Student: The target is a peptidase M41 domain-containing protein from Planctopirus.

Target sequence: MALSSDSERELTAYHEAGHIFVGILHGGRLKLASLEPEEDEGPRRFGDTTIAWRKSIRERSDFPLILCEVALAGPMAETIYSGDETHPAHVPQWQPDWRNALQMAERLMPDLRKQIEFLEDRCARLHRFLREDHHWTAIGDIADLLMCNDVVEHDDVIDLIQHWRR

Starting nanobody: QVQLQESGGGLVQAGGSLRLSCAASGSSIRIGEMGWYRQAPGKEREFVAAISILELTNYADSVKGRFTISRDNAKNTVYLQMNSLKPEDTAVYYCAVIGNVVDERDYWGQGTQVTVSS

Predicted complex (target, then binder):
Amino acid sequence: MALSSDSERELTAYHEAGHIFVGILHGGRLKLASLEPEEDEGPRRFGDTTIAWRKSIRERSDFPLILCEVALAGPMAETIYSGDETHPAHVPQWQPDWRNALQMAERLMPDLRKQIEFLEDRCARLHRFLREDHHWTAIGDIADLLMCNDVVEHDDVIDLIQHWRR
Amino acid sequence: QVQLQESGGGLVQAGGSLRLSCAASGSSIRIGEMGWYRQAPGKEREFVAAISILELTNYADSVKGRFTISRDNAKNTVYLQMNSLKPEDTAVYYCAVIGNVVDERDYWGQGTQVTVSS
């Protein structure tokens, strides 16, 4: 029976949809997204999402803050979908996102306690933001697109996001 | 295409307050970062304040503690509350949408004049 495999695919789809949604709203361009990483190892299922940023955005002093929000958006979308409220730092499959967010926060503030407090505040704000009906509908549509297609690109997602307010 | 309508500029005495508004509209508008820039005569345009879709705020050092940016995501409107105004705050203030989701372009308003008399 493939129940846990299907459940993991849905969790991954919502996780990646979170990254995509928040990344695009910050002006990122989705280069590629897939639920099928190029890893050959057995049952591990990790998505692959690549977002490109224009020079005008990358050069901003607050660009690391944008990257924090994008990194945390995956875990927060998955948390909303699954109902599991475990702190992101303690979820092993979210360690890459947590580390990336922490590295970005470190570039802007020197104190580790302040960095963690900032990330926790961003998580709380993301959780509220992503749960709003229009936003969650858009995230669900992106997740469905990921589950139905081998590869998802920027224009595919833009068409969905343009209609979220319906 | 994104259209920005600024309002709230004017003449005020030093120490006074003004509140600027900027409404974003258009068939391709999606929420991104919104902010304010300003340009004084003979100077280059400079950053004032910005607010992200998640309400993360960023301010130029020269306005911290005096200016407050906020947004209403349902209306795609950003506000700049300017308190304790000084003559050096005199400038044309421009609303901006940075990295609009649909066309990945930056959009600017036509500007609103703020004049602070001593």

Tutor: All structures and binding effects here come from computation, not measurement.

Student: Numbering sequentially along each chain, what do the binder mutations Glu33Tyr in CDR1 and Leu54Arg in CDR2 do?

Tutor: The starting nanobody has no reliable placement, so neither old residue has a known partner. The pair is predicted to be harmful. The variant cannot be placed either, leaving no contacts to explain why.

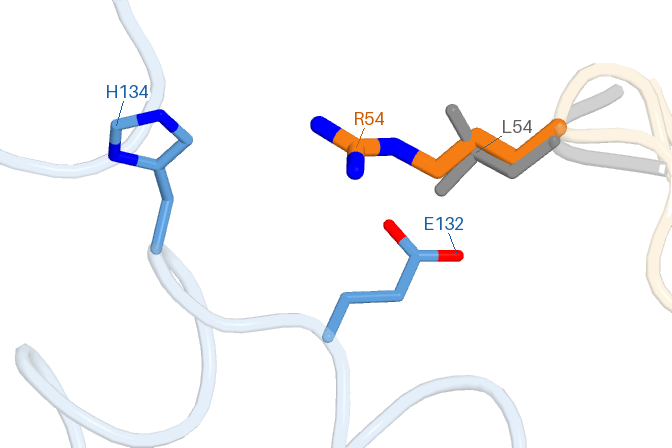
Leu54Arg with target Glu132 and His134; close-ups show old side chains in gray, new ones in orange and target residues in blue. Only one of the repeated predictions is pictured each time, with dashes for its possible hydrogen bonds; the description keeps to bonds found in a majority of the models.

Student: What about Leu56Trp in CDR2, with Ile98Thr and Asp106Trp in CDR3?

Tutor: These also lack known partners. Predicted affinity decreases, and the binding mode stays uncertain.

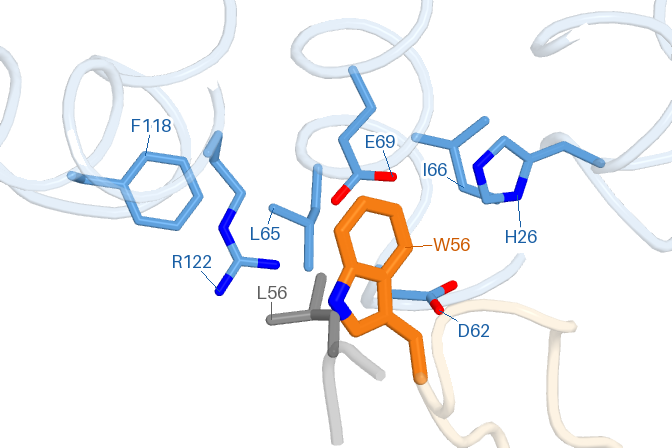
Leu56Trp with target residues including Leu65, Glu69 and Phe118.

Student: And Glu33Arg, Leu54His and Arg105Tyr?

Tutor: Again there are no dependable contacts to begin with. The design is inferior by the score and finds no convincing position, so the starting sequence remains the template.

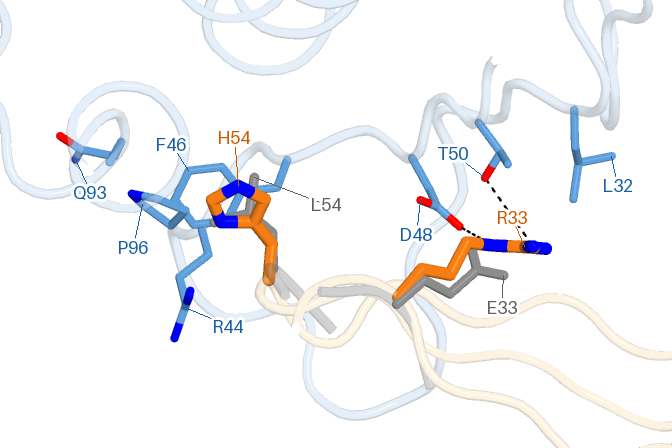
Leu54His and Glu33Arg with target residues including Arg44, Phe46 and Asp48.

Student: What happens with Ser52Thr and Ile53Val in CDR2?

Tutor: Neither old residue has an established contact. The predicted effect is positive, and this becomes the template. The binder now has a defined position, with Thr52 against target His26 and Val53 against target Leu25 and Phe129. Two small, branched side chains may suit this largely nonpolar helical surface, though their contributions cannot be separated.

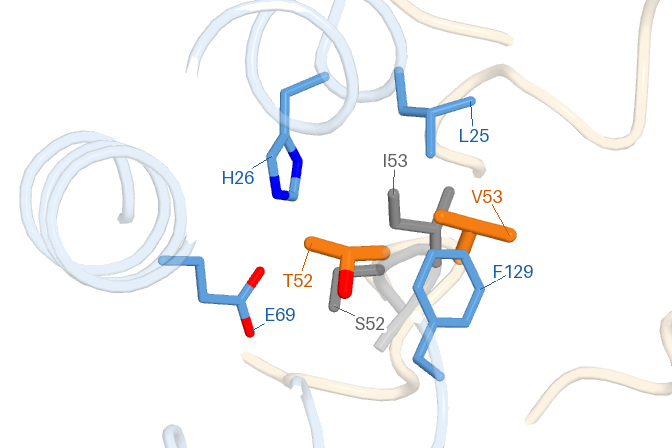
Ile53Val and Ser52Thr with target Leu25, His26, Glu69 and Phe129.

Student: How do Val53Phe, Leu54Tyr and Glu104Trp fare?

Tutor: Val53 rests on target Leu25 and Phe129, and Leu54 on target Glu69, Leu126 and Phe129. Glu104 makes a salt bridge to target Arg29 and a backbone hydrogen bond to target Arg54. Predicted affinity decreases, and the placement becomes unreliable. The aromatic rings may be too bulky for these sites.

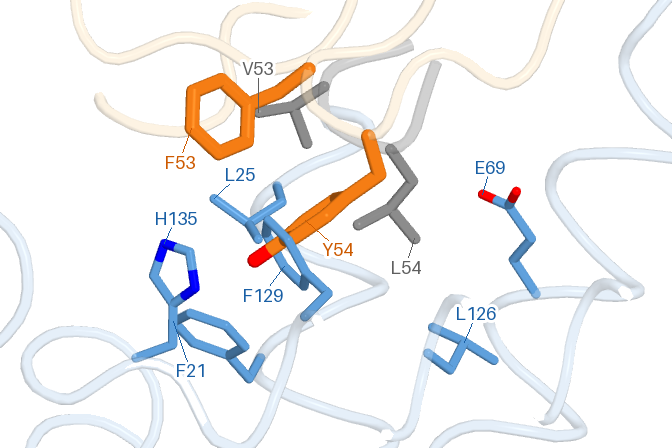
Leu54Tyr and Val53Phe with target residues including Leu25, Leu126 and Phe129.

Student: What of Asn100Asp, Glu104Gly and Asp106Gln, all in CDR3?

Tutor: Asn100 has no lasting partner, Glu104 pairs with target Arg29, and Asp106 forms a salt bridge with target Arg54 and a hydrogen bond with target Ser56. The set is predicted to be advantageous and is carried forward. Gly104 only grazes target Arg54, while Asp100 and Gln106 hold no steady contact. The binder shifts, moving its Glu33 away from the like-charged target Asp62. That relief may help, and the lost salt bridges appear dispensable.

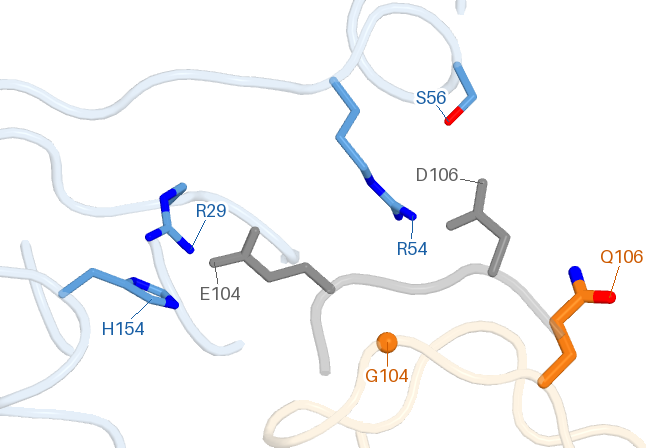
Glu104Gly and Asp106Gln with target Arg29, Arg54, Ser56 and His154.

Student: And Gly26Ala in CDR1, together with Leu54Ile?

Tutor: Gly26 brushes target Arg166. Leu54 lies against target Glu69, Leu126 and Phe129, with a backbone hydrogen bond to target Arg122. The pair is predicted to be very damaging, and no trustworthy placement survives. Isoleucine branches nearer the backbone and may fit poorly, or the loop may need glycine's flexibility.

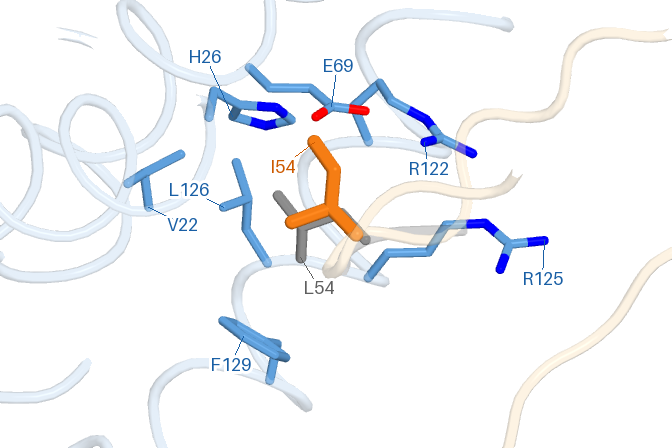
Leu54Ile with target residues including Glu69, Arg122, Leu126 and Phe129.

Student: What do Ile29Ser and Glu55Gly do?

Tutor: Ile29 nestles among target Phe21, His134, Ile161 and Trp164, and Glu55 forms a salt bridge with target Arg125. Predicted affinity decreases sharply, and the model can no longer seat the binder. Removing a hydrophobic anchor and a charge pair together probably costs too much.

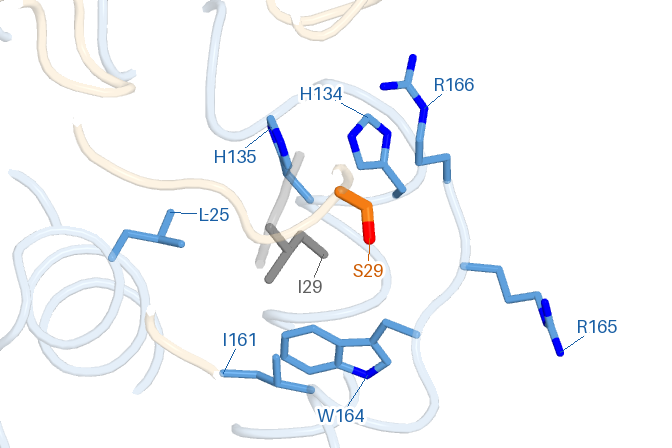
Ile29Ser with target residues including His134, Ile161 and Trp164.

Student: How about Ser28Ile and Arg30Ser in CDR1?

Tutor: Ser28 hydrogen-bonds to target His134, and Arg30 has no consistent partner. The design is far superior by the score and becomes the template. Ile28 leans on target His134 and Trp164 and makes a backbone-to-backbone hydrogen bond with that tryptophan. Ser30 touches target Phe129 and forms a backbone hydrogen bond with target His135. Elsewhere, Val53 reaches target His26, and Asp100 gains a salt bridge to target Arg165. Together the mutations seem to let CDR1 settle closer against the aromatic patch.

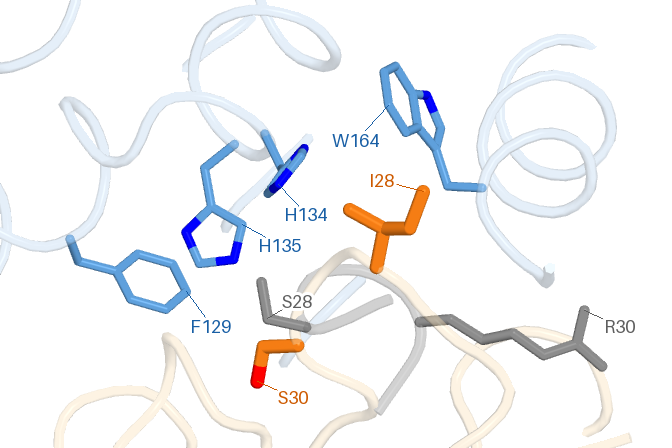
Ser28Ile and Arg30Ser with target Phe129, His134, His135 and Trp164.

Student: What comes of Gly26Ala paired with Leu54Trp?

Tutor: Gly26 now skims target Arg165, and Leu54 still sits on target Glu69, Leu126 and Phe129. The predicted effect is strongly negative, with no credible binding mode. Tryptophan may overfill the leucine's site, but Gly26Ala appears in both this loss and the one with Leu54Ile, so it could be responsible.

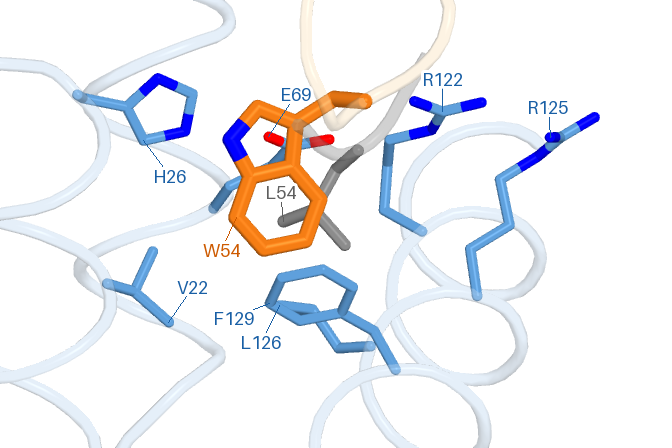
Leu54Trp with target residues including Glu69, Arg122, Leu126 and Phe129.

Student: And Ser27Leu with Ser30Leu?

Tutor: Ser27 touches and hydrogen-bonds to target Arg165, while Ser30 meets target Phe129 and His135. This is predicted to be harmful. Leu27 keeps the contact but not the hydrogen bond. Leu30 trades its partners for target Phe21, Leu25, Ile161 and Trp164, plus a backbone hydrogen bond to Arg165. The new packing apparently fails to repay what the serines supplied.

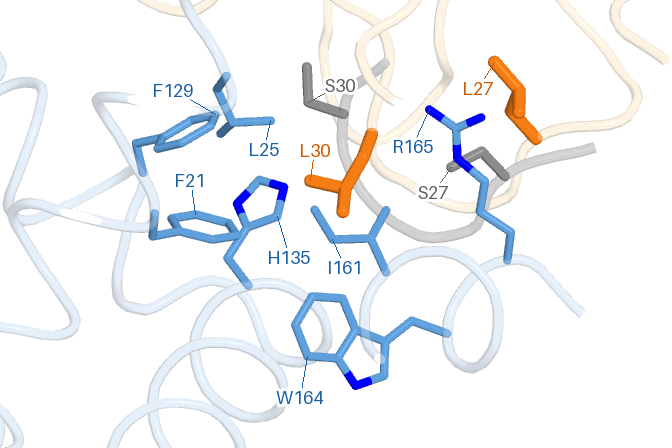
Ser30Leu and Ser27Leu with target residues including Phe21, Trp164 and Arg165.

Student: What about Ile28Gln, Val53Ile and Val101Ile?

Tutor: Ile28 contacts target His134 and Trp164, Val53 covers target Leu25, His26 and Phe129, and Val101 in CDR3 touches target Ile24 and Leu25. Predicted affinity increases, making this the template. Gln28 keeps the packing and backbone bond while adding a hydrogen bond to His134. Ile53 keeps the same partners, and Ile101 extends to target Ile161. Each plausibly refines an existing fit, though none is tested alone.

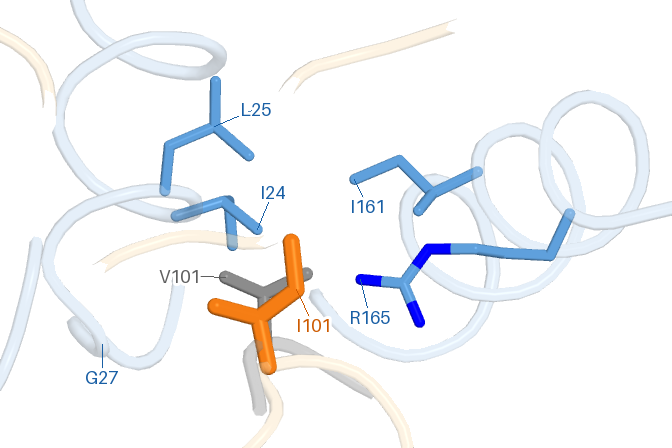
Val101Ile with target residues including Ile24, Leu25 and Ile161.

Student: How do Ile31Asp and Ile53Met compare?

Tutor: Ile31 has only a glancing contact with target Arg165, and Ile53 sits on target Leu25, His26 and Phe129. The design is far inferior by the score. Asp31 hydrogen-bonds to target His134 and His135, and Met53 adds target Val22. But the binder shifts, and its Val2 and Ser27 lose target Arg165. The new contacts may come at the price of a poorer overall fit.

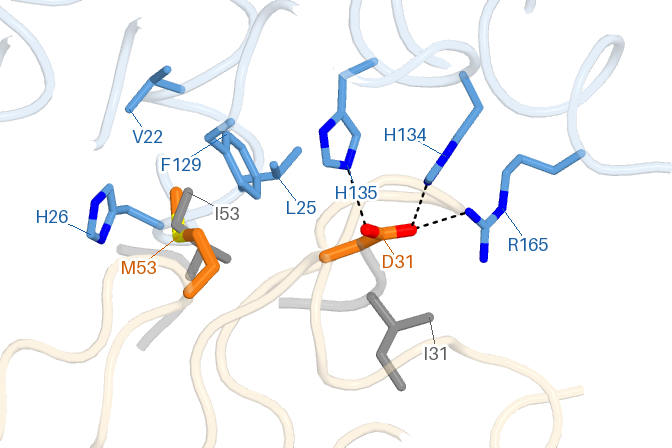
Ile53Met and Ile31Asp with target residues including Val22, Phe129, His134 and His135.

Student: What happens with Glu33Tyr and Ile101Leu?

Tutor: Glu33 has a salt bridge to target Arg60, and Ile101 rests on target Ile24, Leu25 and Ile161. The predicted effect is negative. Tyr33 spreads over target His26, Arg60, Asp62 and Ile66, hydrogen-bonding to Arg60 and Asp62. Leu101 leaves its hydrophobic patch, making only a backbone hydrogen bond to target His154, and Gln28 and Ser30 lose their bonds to target His134 and His135. These losses probably outweigh the tyrosine's gains.

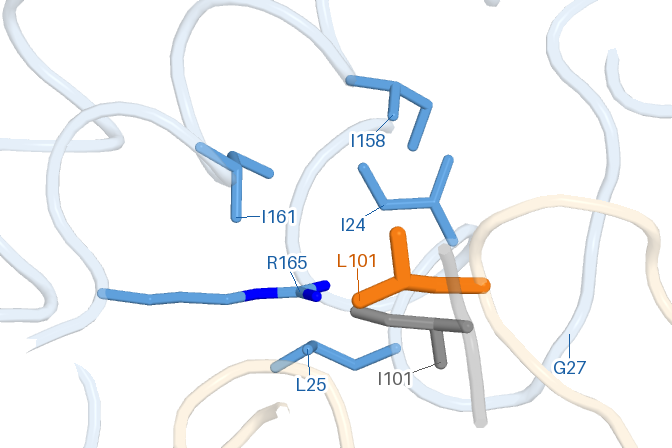
Ile101Leu with target residues including Ile24, Leu25, Ile158 and Ile161.

Student: And Ser27Asp, Glu33Leu and Glu55Gly?

Tutor: Each old residue engages a target arginine: Ser27 with Arg165, Glu33 with Arg60 and Glu55 with Arg125. The combination is predicted to be highly damaging. Asp27 finds no stable partner despite its charge, Leu33 touches target Ile66, and Gly55 scarcely reaches target Arg122. The binder moves, and Gln28 lets go of target His134. The arginine contacts likely help hold it in register.

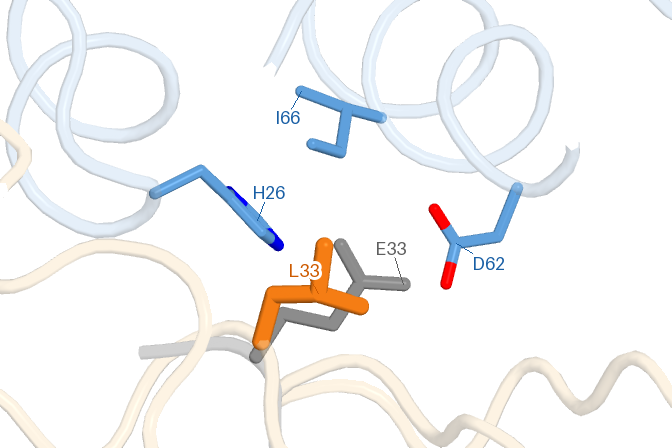
Glu33Leu with target His26, Asp62 and Ile66.

Student: What do Ser30Leu and Gly32Tyr do?

Tutor: Ser30 meets target Phe129 and His135, and Gly32 lightly touches target Leu25. Predicted affinity decreases greatly. Leu30 now lies on target Arg165 and Tyr32 on target His26 and Gly27, while the binder shifts and its Val2 and Ser27 lose Arg165. The added bulk probably pushes CDR1 out of place.

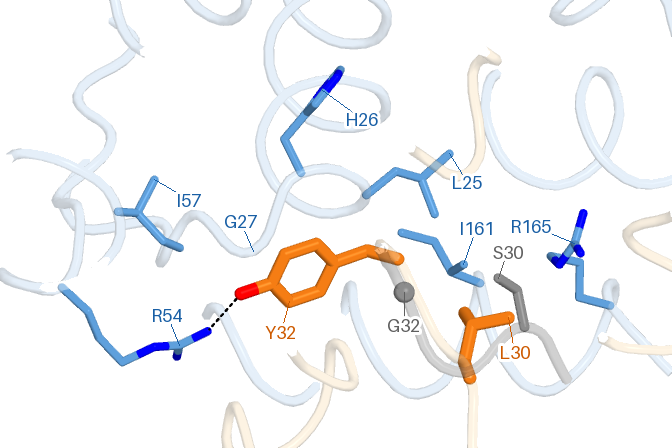
Ser30Leu and Gly32Tyr with target residues including Leu25, His26, Gly27 and Arg165.

Student: Which design is best overall?

Tutor: The template from Ile28Gln, Val53Ile and Val101Ile, which has a confidently modelled interface and far higher predicted affinity than the start. It also carries Arg30Ser, Ser52Thr, Asn100Asp, Glu104Gly and Asp106Gln.

Its sequence: QVQLQESGGGLVQAGGSLRLSCAASGSQISIGEMGWYRQAPGKEREFVAAITILELTNYADSVKGRFTISRDNAKNTVYLQMNSLKPEDTAVYYCAVIGDIVDGRQYWGQGTQVTVSS

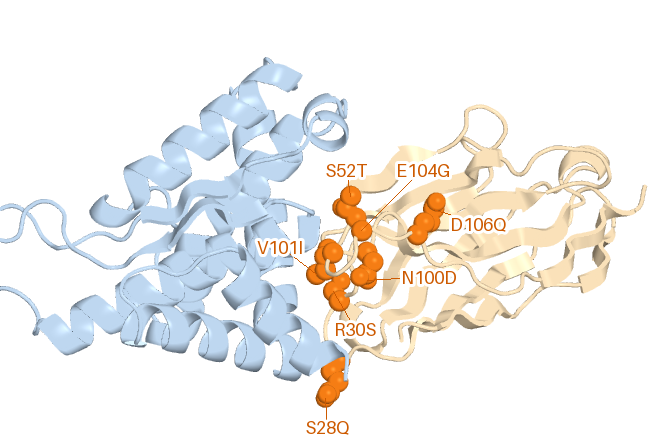
The whole final complex, with the target pale blue, the binder pale orange and side chains that differ from the start as orange spheres.

Student: So what does this target want from a binder?

Tutor: The predictions favor medium-sized aliphatic side chains on its helices: Ile29 against target Ile161 and Trp164, Ile53 and Leu54 around target Phe129, Leu56 against target Leu65 and Phe118, and Ile101 against target Ile24, Leu25 and Ile161. Thr52 adds a compact contact with target His26.

Around that core they favor hydrogen bonds, from Ser27 to target Arg165, Gln28 to target His134 and Trp164, and the Ser30 backbone to target His135. Acidic residues at binder positions 33, 55 and 100 pair with target Arg60, Arg125 and Arg165.

Since mutations come in groups, the warnings about single positions are inferences. The predictions disfavor aromatics at binder positions 53 and 54, enlarging Gly26, Ser30 or Gly32, trimming Ile29 or Glu55, and adding contacts that pull CDR1 away from target His134 and Arg165.